Reworking a Nanobody Interface on a Bacterial Aminopeptidase

The most distinctive feature of this site is a tryptophan on the target, set in a helix, whose broad, flat side chain offered a binder an unusually large greasy surface. The target was an aminopeptidase from Bacilli, possibly one domain of it, and the binder was a nanobody of 112 residues. Both chains are numbered sequentially.

Target sequence: MTSTKKNESISEAALIKYANLAVQIGVNVQKNQLVIVHSDLEHAEFARFVQKAAYKAGASNVVMDWTDEETTKQQLVYATVETIAEFPEWKILRHKAWINQGAAFIRIISETPGIYNTVPSNRMSLLQKTPRKYLNFYYEKTRSYEIRWNLVVVPSFTWATTLFPTFNKEEAVSKLWGMILKGARADGEHPFNDCKFMIKTWKLGKIF

Starting binder sequence: EVQLVESGGGLVQAGGSLRLSCVASGIDIDNKMMAWYRQPPGNERDWVATIIYGLLLYADSVKGRFTVSRDNAKNTLYLQMNSLEPEDTATYYCWDFSGQIWGQGTLVTVSS

The predicted pose of the binder on its target:
């Protein structure tokens, strides 16, 4: 009952509301603050709404940090174990610089079920463990809420079609969007008020 | 080796409650998308609930009665099932979306 009869795809207005929620409530972007947006290329449209919302909220700059799960998979398949286990020094240094500048961090997240099914488990373990090893200083600050951060959940095509296999791709994504926005309290008349309670319970980097 | 092991199933009267557990080993479930599915006798698996970070999604048939949660210190996913109905009778499976790994399942039987 959460989806409407007249909306087979999620409206741009709803996406803009969600982006504003992530920026204004999720990390409470301050005037002249640096904002870092982490997003996979699959979610670039929504990531651009988040960037625009951050600038409109007064961000001094918005750094887009893009990933691509397909190219990650190719690295996991073709690179050496040693390469997968390495973490470039420039990635460490940029995180230190961002933290020192007082940046707020918005991570747009999703899942793509099955994308890594053919990757050996030891290589998957290295992919998961390596950033935790080298960016521990950053993750400690996220856990202690010393930096402002927010995780923003968005659908992927594969996630949506896995959950709703009888729907066509567009319908499945639209239904999943509706569920996500309702769960985030972003689809109501007053989403900012509704979302404050939920954000406190999400272990997001929101400080109240 | 990644494993998901469900437990907590059993026979319960209609209106009763059960709490299912899914203990993960070989992966850290803290930041993973996890789900509960169920397979009623003679039927296909149906989605029940999903947890991704702090976002909780429920199938309409269980909303308000079932609650998914996780305890990261114990690497365990939970499904609290209240107000059980005979239609909830099924084998319940824990699912790791990114790894596409199922547990072995735990049988829940709700008698009228």

The tryptophan is W159. Around it lay other nonpolar target residues, among them V153, L163, M179 and I180, with a loop running from S110 to N117 alongside. In the starting design, the binder's M33 (CDR1), I52 and L57 (CDR2) and F97 (CDR3) all rested against W159. Binder Y53 and L55 covered the neighboring nonpolar ground, and Q100 reached the loop. Structures and outcomes here were computed: a model's judgment, not a laboratory assay, decided each comparison, and whether any design really binds is unknown.

Step 1 combined G54V in CDR2 with Q100R in CDR3. G54 only grazed target W202, while Q100 lay against P113, G114 and N117 and hydrogen-bonded to N117. Once the G54V and Q100R variant was adopted, the binder was predicted to bind the target about as before, so the working design stayed unchanged. R100 kept its three neighbors but lost the hydrogen bond, V54 made no lasting contact, and the binder shifted slightly. The long arginine probably preserved enough contact to offset the lost bond.

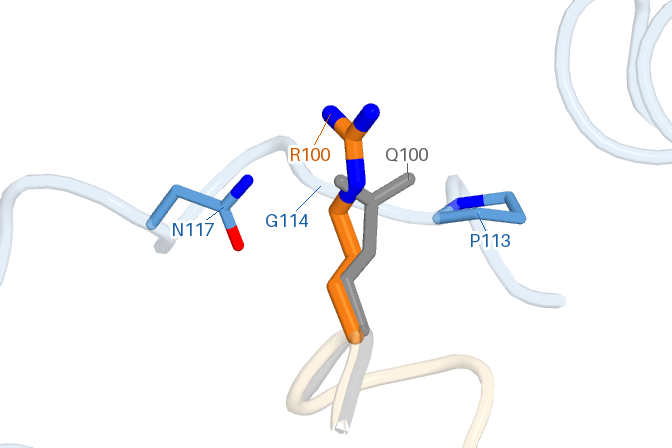
In this close-up of Q100R, the old side chain is gray, the new one orange, and target residues P113, G114 and N117 are blue. Throughout, dashed lines are the polar contacts of just the one model drawn; only those that persist from model to model count as bonds in the text.

Step 2 paired L55K in CDR2 with S98T in CDR3. L55 nestled among target V153, I180, G183 and W202; S98 skimmed the loop at E111, P113, G114 and N117. Within the binder, the L55K and S98T change was predicted to decrease affinity for the target by a large margin, and it was set aside. The model could not place the variant reliably, so its new contacts cannot be read. A charged lysine facing a nonpolar pocket is a plausible cause, though the pair was not separated.

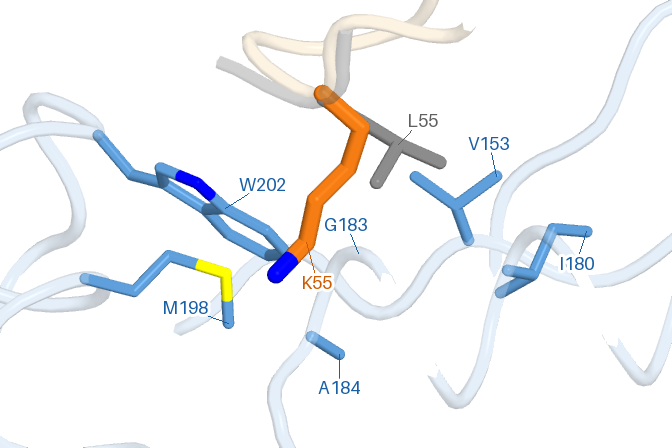
L55K, with the variant laid onto the earlier design's pose, near target V153, I180, G183, A184, M198 and W202.

Step 3 tested Y53R alone. Y53, in CDR2, rested on target I109 and L151. The Y53R variant showed reduced predicted binding to the target, and the working design kept its tyrosine. R53 still touched L151 but lost I109, and the binder shifted. Arginine's charge probably suited this nonpolar patch less well than an aromatic ring.

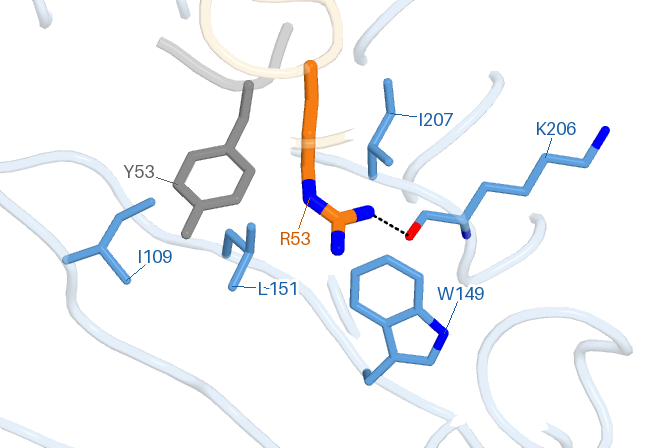
Y53R, with target I109, W149, L151, K206 and I207.

Step 4 joined G54D to L55W, both in CDR2. As before, G54 grazed W202 and L55 sat among V153, I180, G183 and W202. Against the working design, the G54D and L55W set was predicted to be about equal, and it was not carried forward. W55 moved to target Y18, V153, A184 and H190, and its side chain hydrogen-bonded to the backbone of L151; D54 brushed L151 and P191. One large nonpolar side chain had apparently exchanged its contacts for another set of similar worth.

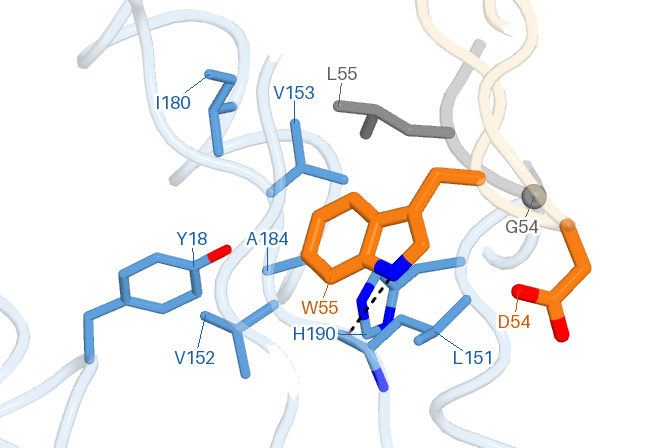
L55W with G54D, near target Y18, L151, V152, V153, I180, A184 and H190.

Step 5 combined G54A with S98K. G54 had its slight touch on W202, and S98 its light contact with the loop. Once the G54A and S98K variant was adopted, the binder was predicted to bind the target more tightly, and both mutations entered the working design. K98 formed salt bridges with target E69 and E111 and lay against Y116, while A54 made no lasting contact. Opposite charges offer a reason for the gain, although the two mutations were never tested apart.

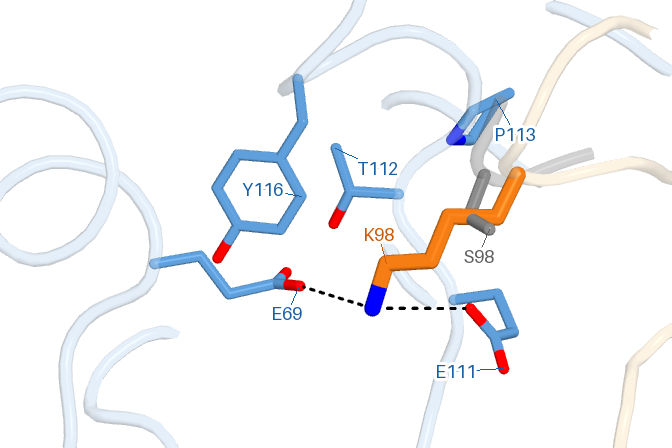
S98K, with target E69, E111, T112, P113 and Y116.

Step 6 brought Y53E and L56N together in CDR2. Y53 rested on I109 and L151; L56 had no lasting target contact. Within the binder, the Y53E and L56N change was predicted to decrease affinity for the target, so it was dropped. E53 kept L151 but lost I109, N56 touched nothing steadily, and elsewhere L55 left A184 and Q100 lost its hydrogen bond to N117. A negative charge, like the positive one in step 3, probably sat poorly on this nonpolar patch.

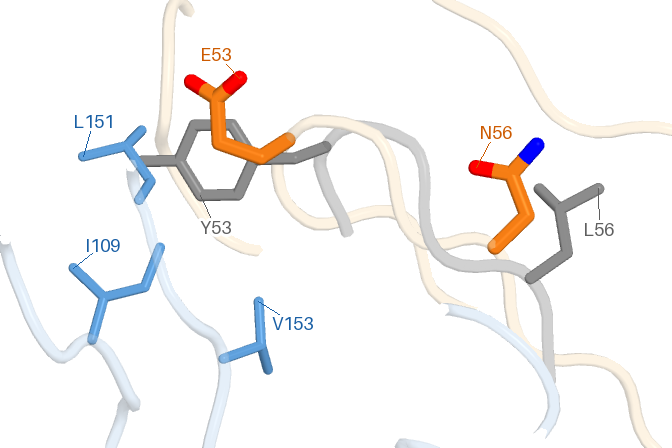
Y53E with L56N, near target I109, L151 and V153.

Step 7 tested G99L alone. G99, in CDR3, had no lasting target contact. The G99L variant showed essentially unchanged predicted binding to the target, and the working design kept its glycine. L99 only brushed N117, while L55 lost A184. The added nonpolar bulk evidently found little surface to cover.

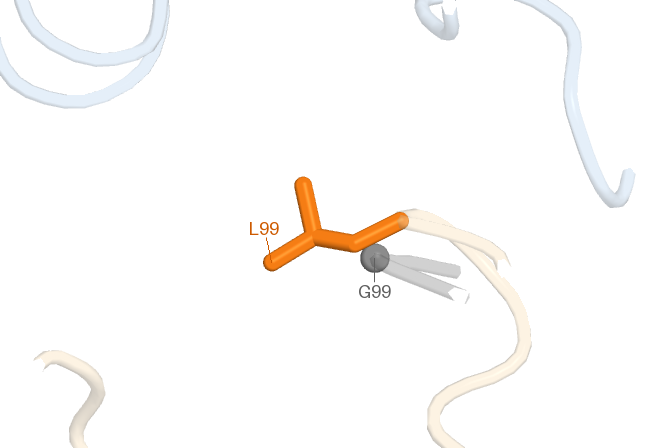
G99L, where no target residue is close enough to be drawn.

Step 8 paired Y53R with L57F. Y53 rested on I109 and L151, and L57 lay against W159, M179 and I180. Against the working design, the Y53R and L57F set was predicted to be worse, and neither mutation was kept. The binder shifted: R53 came near target R185, a like charge, while F57 spread over W159, L163, L176 and M179. L55 lost V153, I180 and A184, though F97 gained E111. The charge at position 53 may again have been costly, as in step 3, but F57 could have contributed.

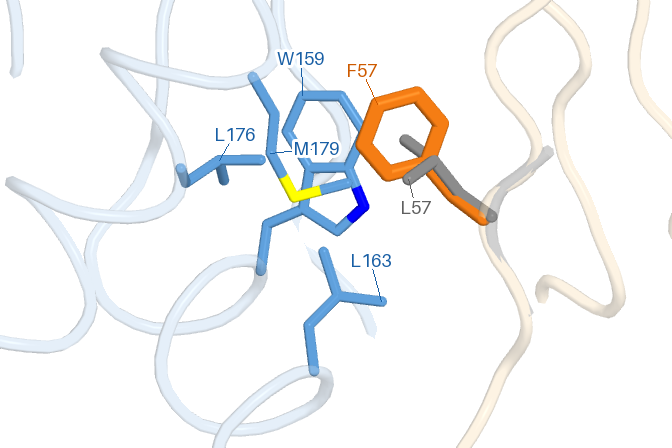
L57F, with the old binder laid onto the new pose, near target W159, L163, L176 and M179.

Step 9 tested I52F alone. I52, in CDR2, now rested on V153. Once the I52F variant was adopted, the binder was predicted to bind the target more tightly, and F52 joined the working design. It covered I109, S110, E111 and V153; W95 gained T162, while L55 lost A184. The larger aromatic ring probably helped by covering more of the target.

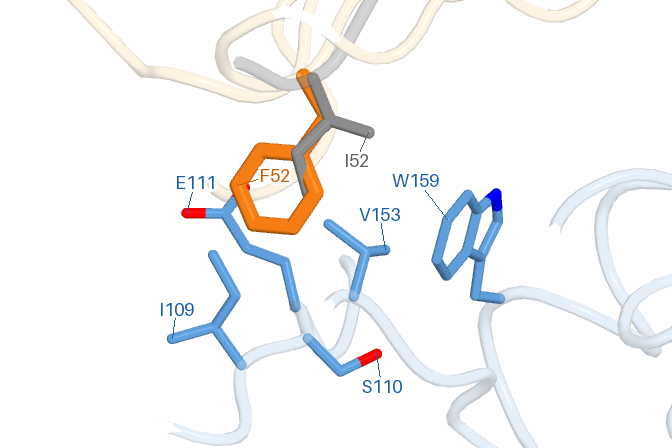
I52F, with target I109, S110, E111, V153 and W159.

Step 10 combined K32R in CDR1 with L56K in CDR2. K32 had no lasting contact, and L56 merely brushed G183. Within the binder, the K32R and L56K change was not predicted to alter affinity for the target appreciably, and it was left out. R32 remained without lasting contact and K56 still brushed G183, although K98 lost Y116 and its backbone hydrogen bond with G114. Positions so lightly engaged probably had little to offer.

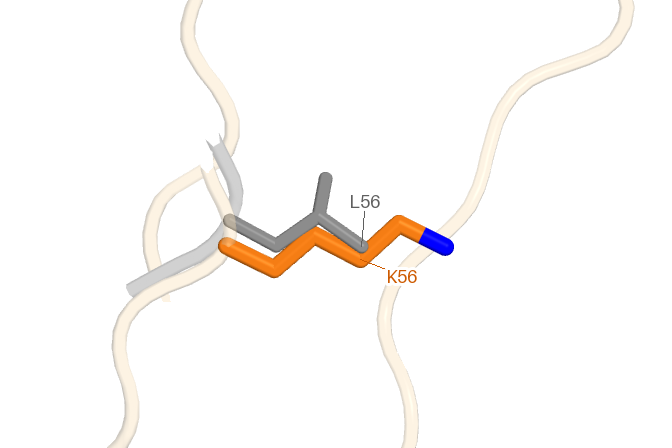
L56K, where no target residue is close enough to be drawn.

Step 11 joined M33A in CDR1 to G99L in CDR3. M33 rested on E111 and W159, with its backbone hydrogen-bonded to E111; G99 brushed N117. The M33A and G99L variant showed greatly reduced predicted binding to the target, and the working design stood. A33 kept the backbone bond and E111 but lost W159, L99 moved onto M124, and the binder shifted. Lost nonpolar contact with W159 may have contributed, but L99 had been tolerated alone, and the contacts do not fully explain so large a drop.

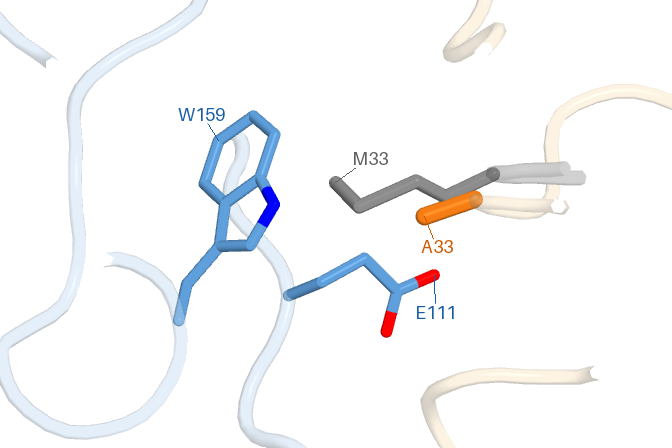
M33A, with target E111 and W159.

Step 12 paired M33A with K32R. M33 had the contacts just described, and K32 had none that lasted. Against the working design, the K32R and M33A set was predicted to be better, and both mutations were carried forward. A33 kept its backbone bond to E111 and its contact with W159, and R32 brushed E111. W47 gained F164, F97 gained L163, and the backbone of G99 bonded to N117, outweighing lost contacts from F52 to E111, W95 to T162 and K98 to Y116. The smaller alanine may have let its neighbors settle closer, though the two changes were not separated.

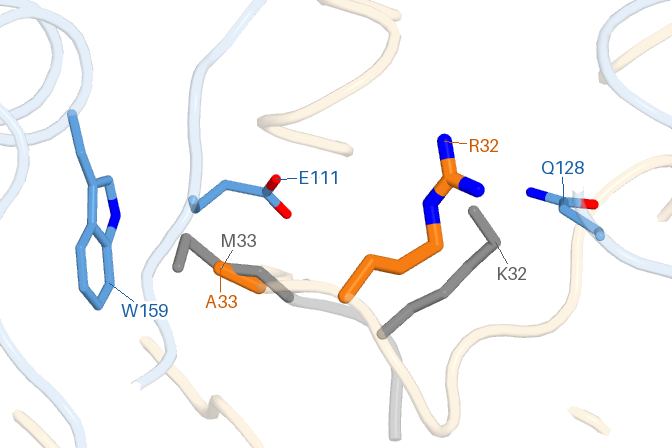
M33A with K32R, near target E111, Q128 and W159.

Step 13 combined L55M with W95Y. L55 lay against V153, I180 and F197, while W95, in CDR3, grazed T162. Once the L55M and W95Y variant was adopted, the binder was predicted to bind the target about as before, so the working design was retained. M55 kept V153 and I180 but lost F197, and Y95 still grazed T162. Methionine is nonpolar and close to leucine in size, which fits the small effect.

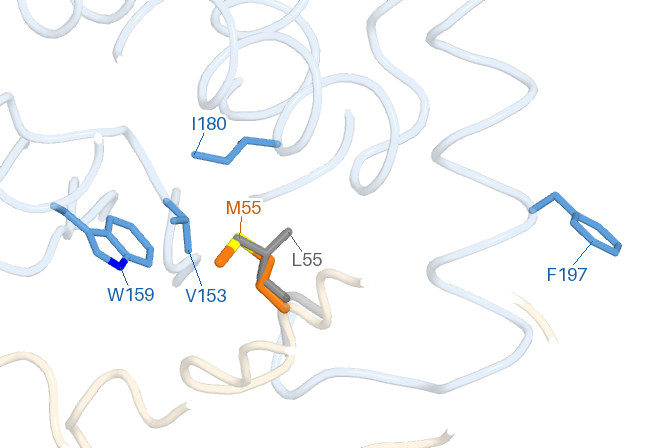
L55M, with target V153, W159, I180 and F197.

Step 14 tested F52M alone. F52 rested on I109, S110, V153 and W159. Within the binder, the F52M change was predicted to decrease affinity for the target greatly, and F52 stayed. M52 touched V153 and I180, with the binder in a different pose. Methionine lacks the aromatic ring that had covered this surface, a likely part of the loss.

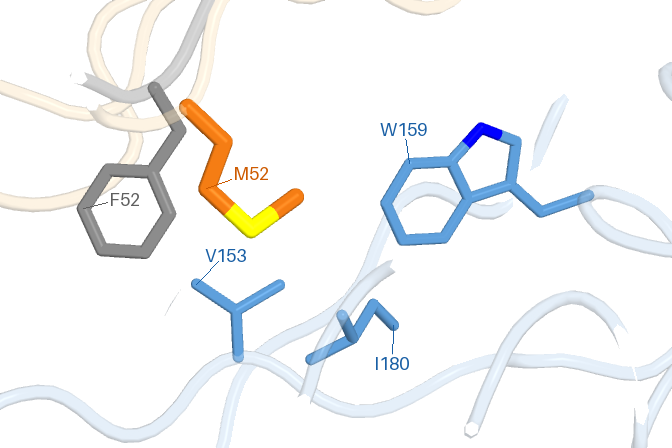
F52M, with the old binder laid onto the new pose, near target V153, W159 and I180.

Step 15 paired L57P with K98H. L57 rested on M179; K98 held salt bridges with E69 and E111, and its backbone bonded to that of G114. The L57P and K98H variant showed greatly reduced predicted binding to the target, and it was rejected. The model gave no dependable placement, so new contacts cannot be described. Histidine usually carries less positive charge than lysine, which may have weakened the pairing with the acids, but proline at 57 could equally be involved.

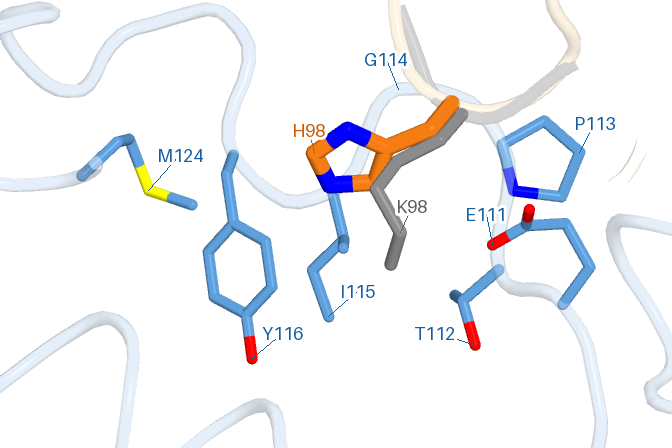
K98H, with the variant laid onto the earlier design's pose, near target E111, T112, P113, G114, I115, Y116 and M124.

Step 16 joined G99T to Q100N in CDR3. The backbone of G99 bonded to N117, while Q100 lay against P113 and G114 and hydrogen-bonded to N117. Against the working design, the G99T and Q100N set was predicted to be worse, and it was not adopted. T99 and N100 only brushed the loop, and both bonds to N117 disappeared. A33 also lost its backbone bond to E111 and its contact with W159, despite new contacts from F52, W95 and F97. Asparagine's shorter side chain probably reached the loop less well.

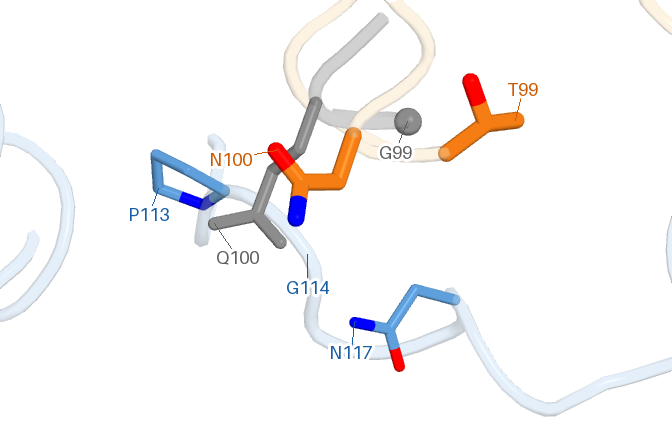
Q100N with G99T, near target P113, G114 and N117.

The best design overall was therefore the one reached at step 12, carrying K32R, M33A, I52F, G54A and S98K. It was predicted to be far better than the start.

Final binder sequence: EVQLVESGGGLVQAGGSLRLSCVASGIDIDNRAMAWYRQPPGNERDWVATIFYALLLYADSVKGRFTVSRDNAKNTLYLQMNSLEPEDTATYYCWDFKGQIWGQGTLVTVSS

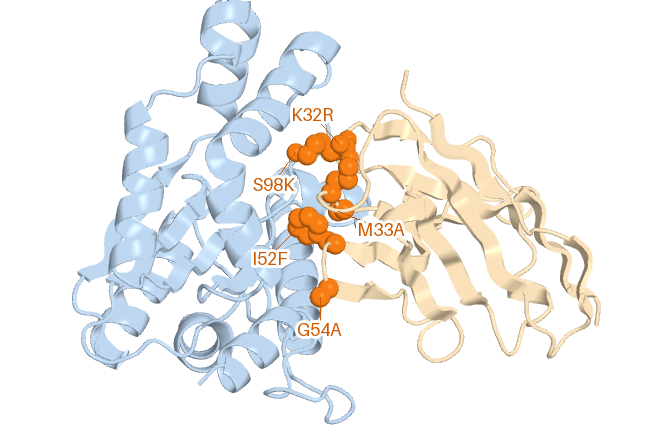
The whole final complex, with the target pale blue, the binder pale orange, and the side chains that differ from the start shown as orange spheres.

Taken together, the predictions favor a binder that covers the nonpolar surface around W159 and V153 and places positive charge beside E69 and E111. Position 52 gave the clearest lesson: tested alone each time, phenylalanine was preferred to both isoleucine and methionine. Position 53 favored tyrosine; arginine lost alone, and both charges lost in pairs. Position 55 favored a large nonpolar side chain, since tryptophan and methionine held level in their pairs while lysine belonged to a pair that failed badly. Lysine at 98 had a clear charge partner, but its gain arrived with A54 and its replacements were also tested in company. Alanine at 33 was favored beside R32, but not beside L99. At 100, a long side chain able to reach the N117 loop looked safer than a short one, and glycine at 99 remained the cautious choice. Leucine at 57 was worth keeping, though neither replacement was tested alone. W47 and F97 supplied broad aromatic contact but were never varied, so their importance is inferred from contacts only. Positions 32, 54 and 56 touched little and offered no clear lesson of their own. The main things to avoid were charge on the nonpolar patch under Y53 and the loss of the aromatic ring at 52.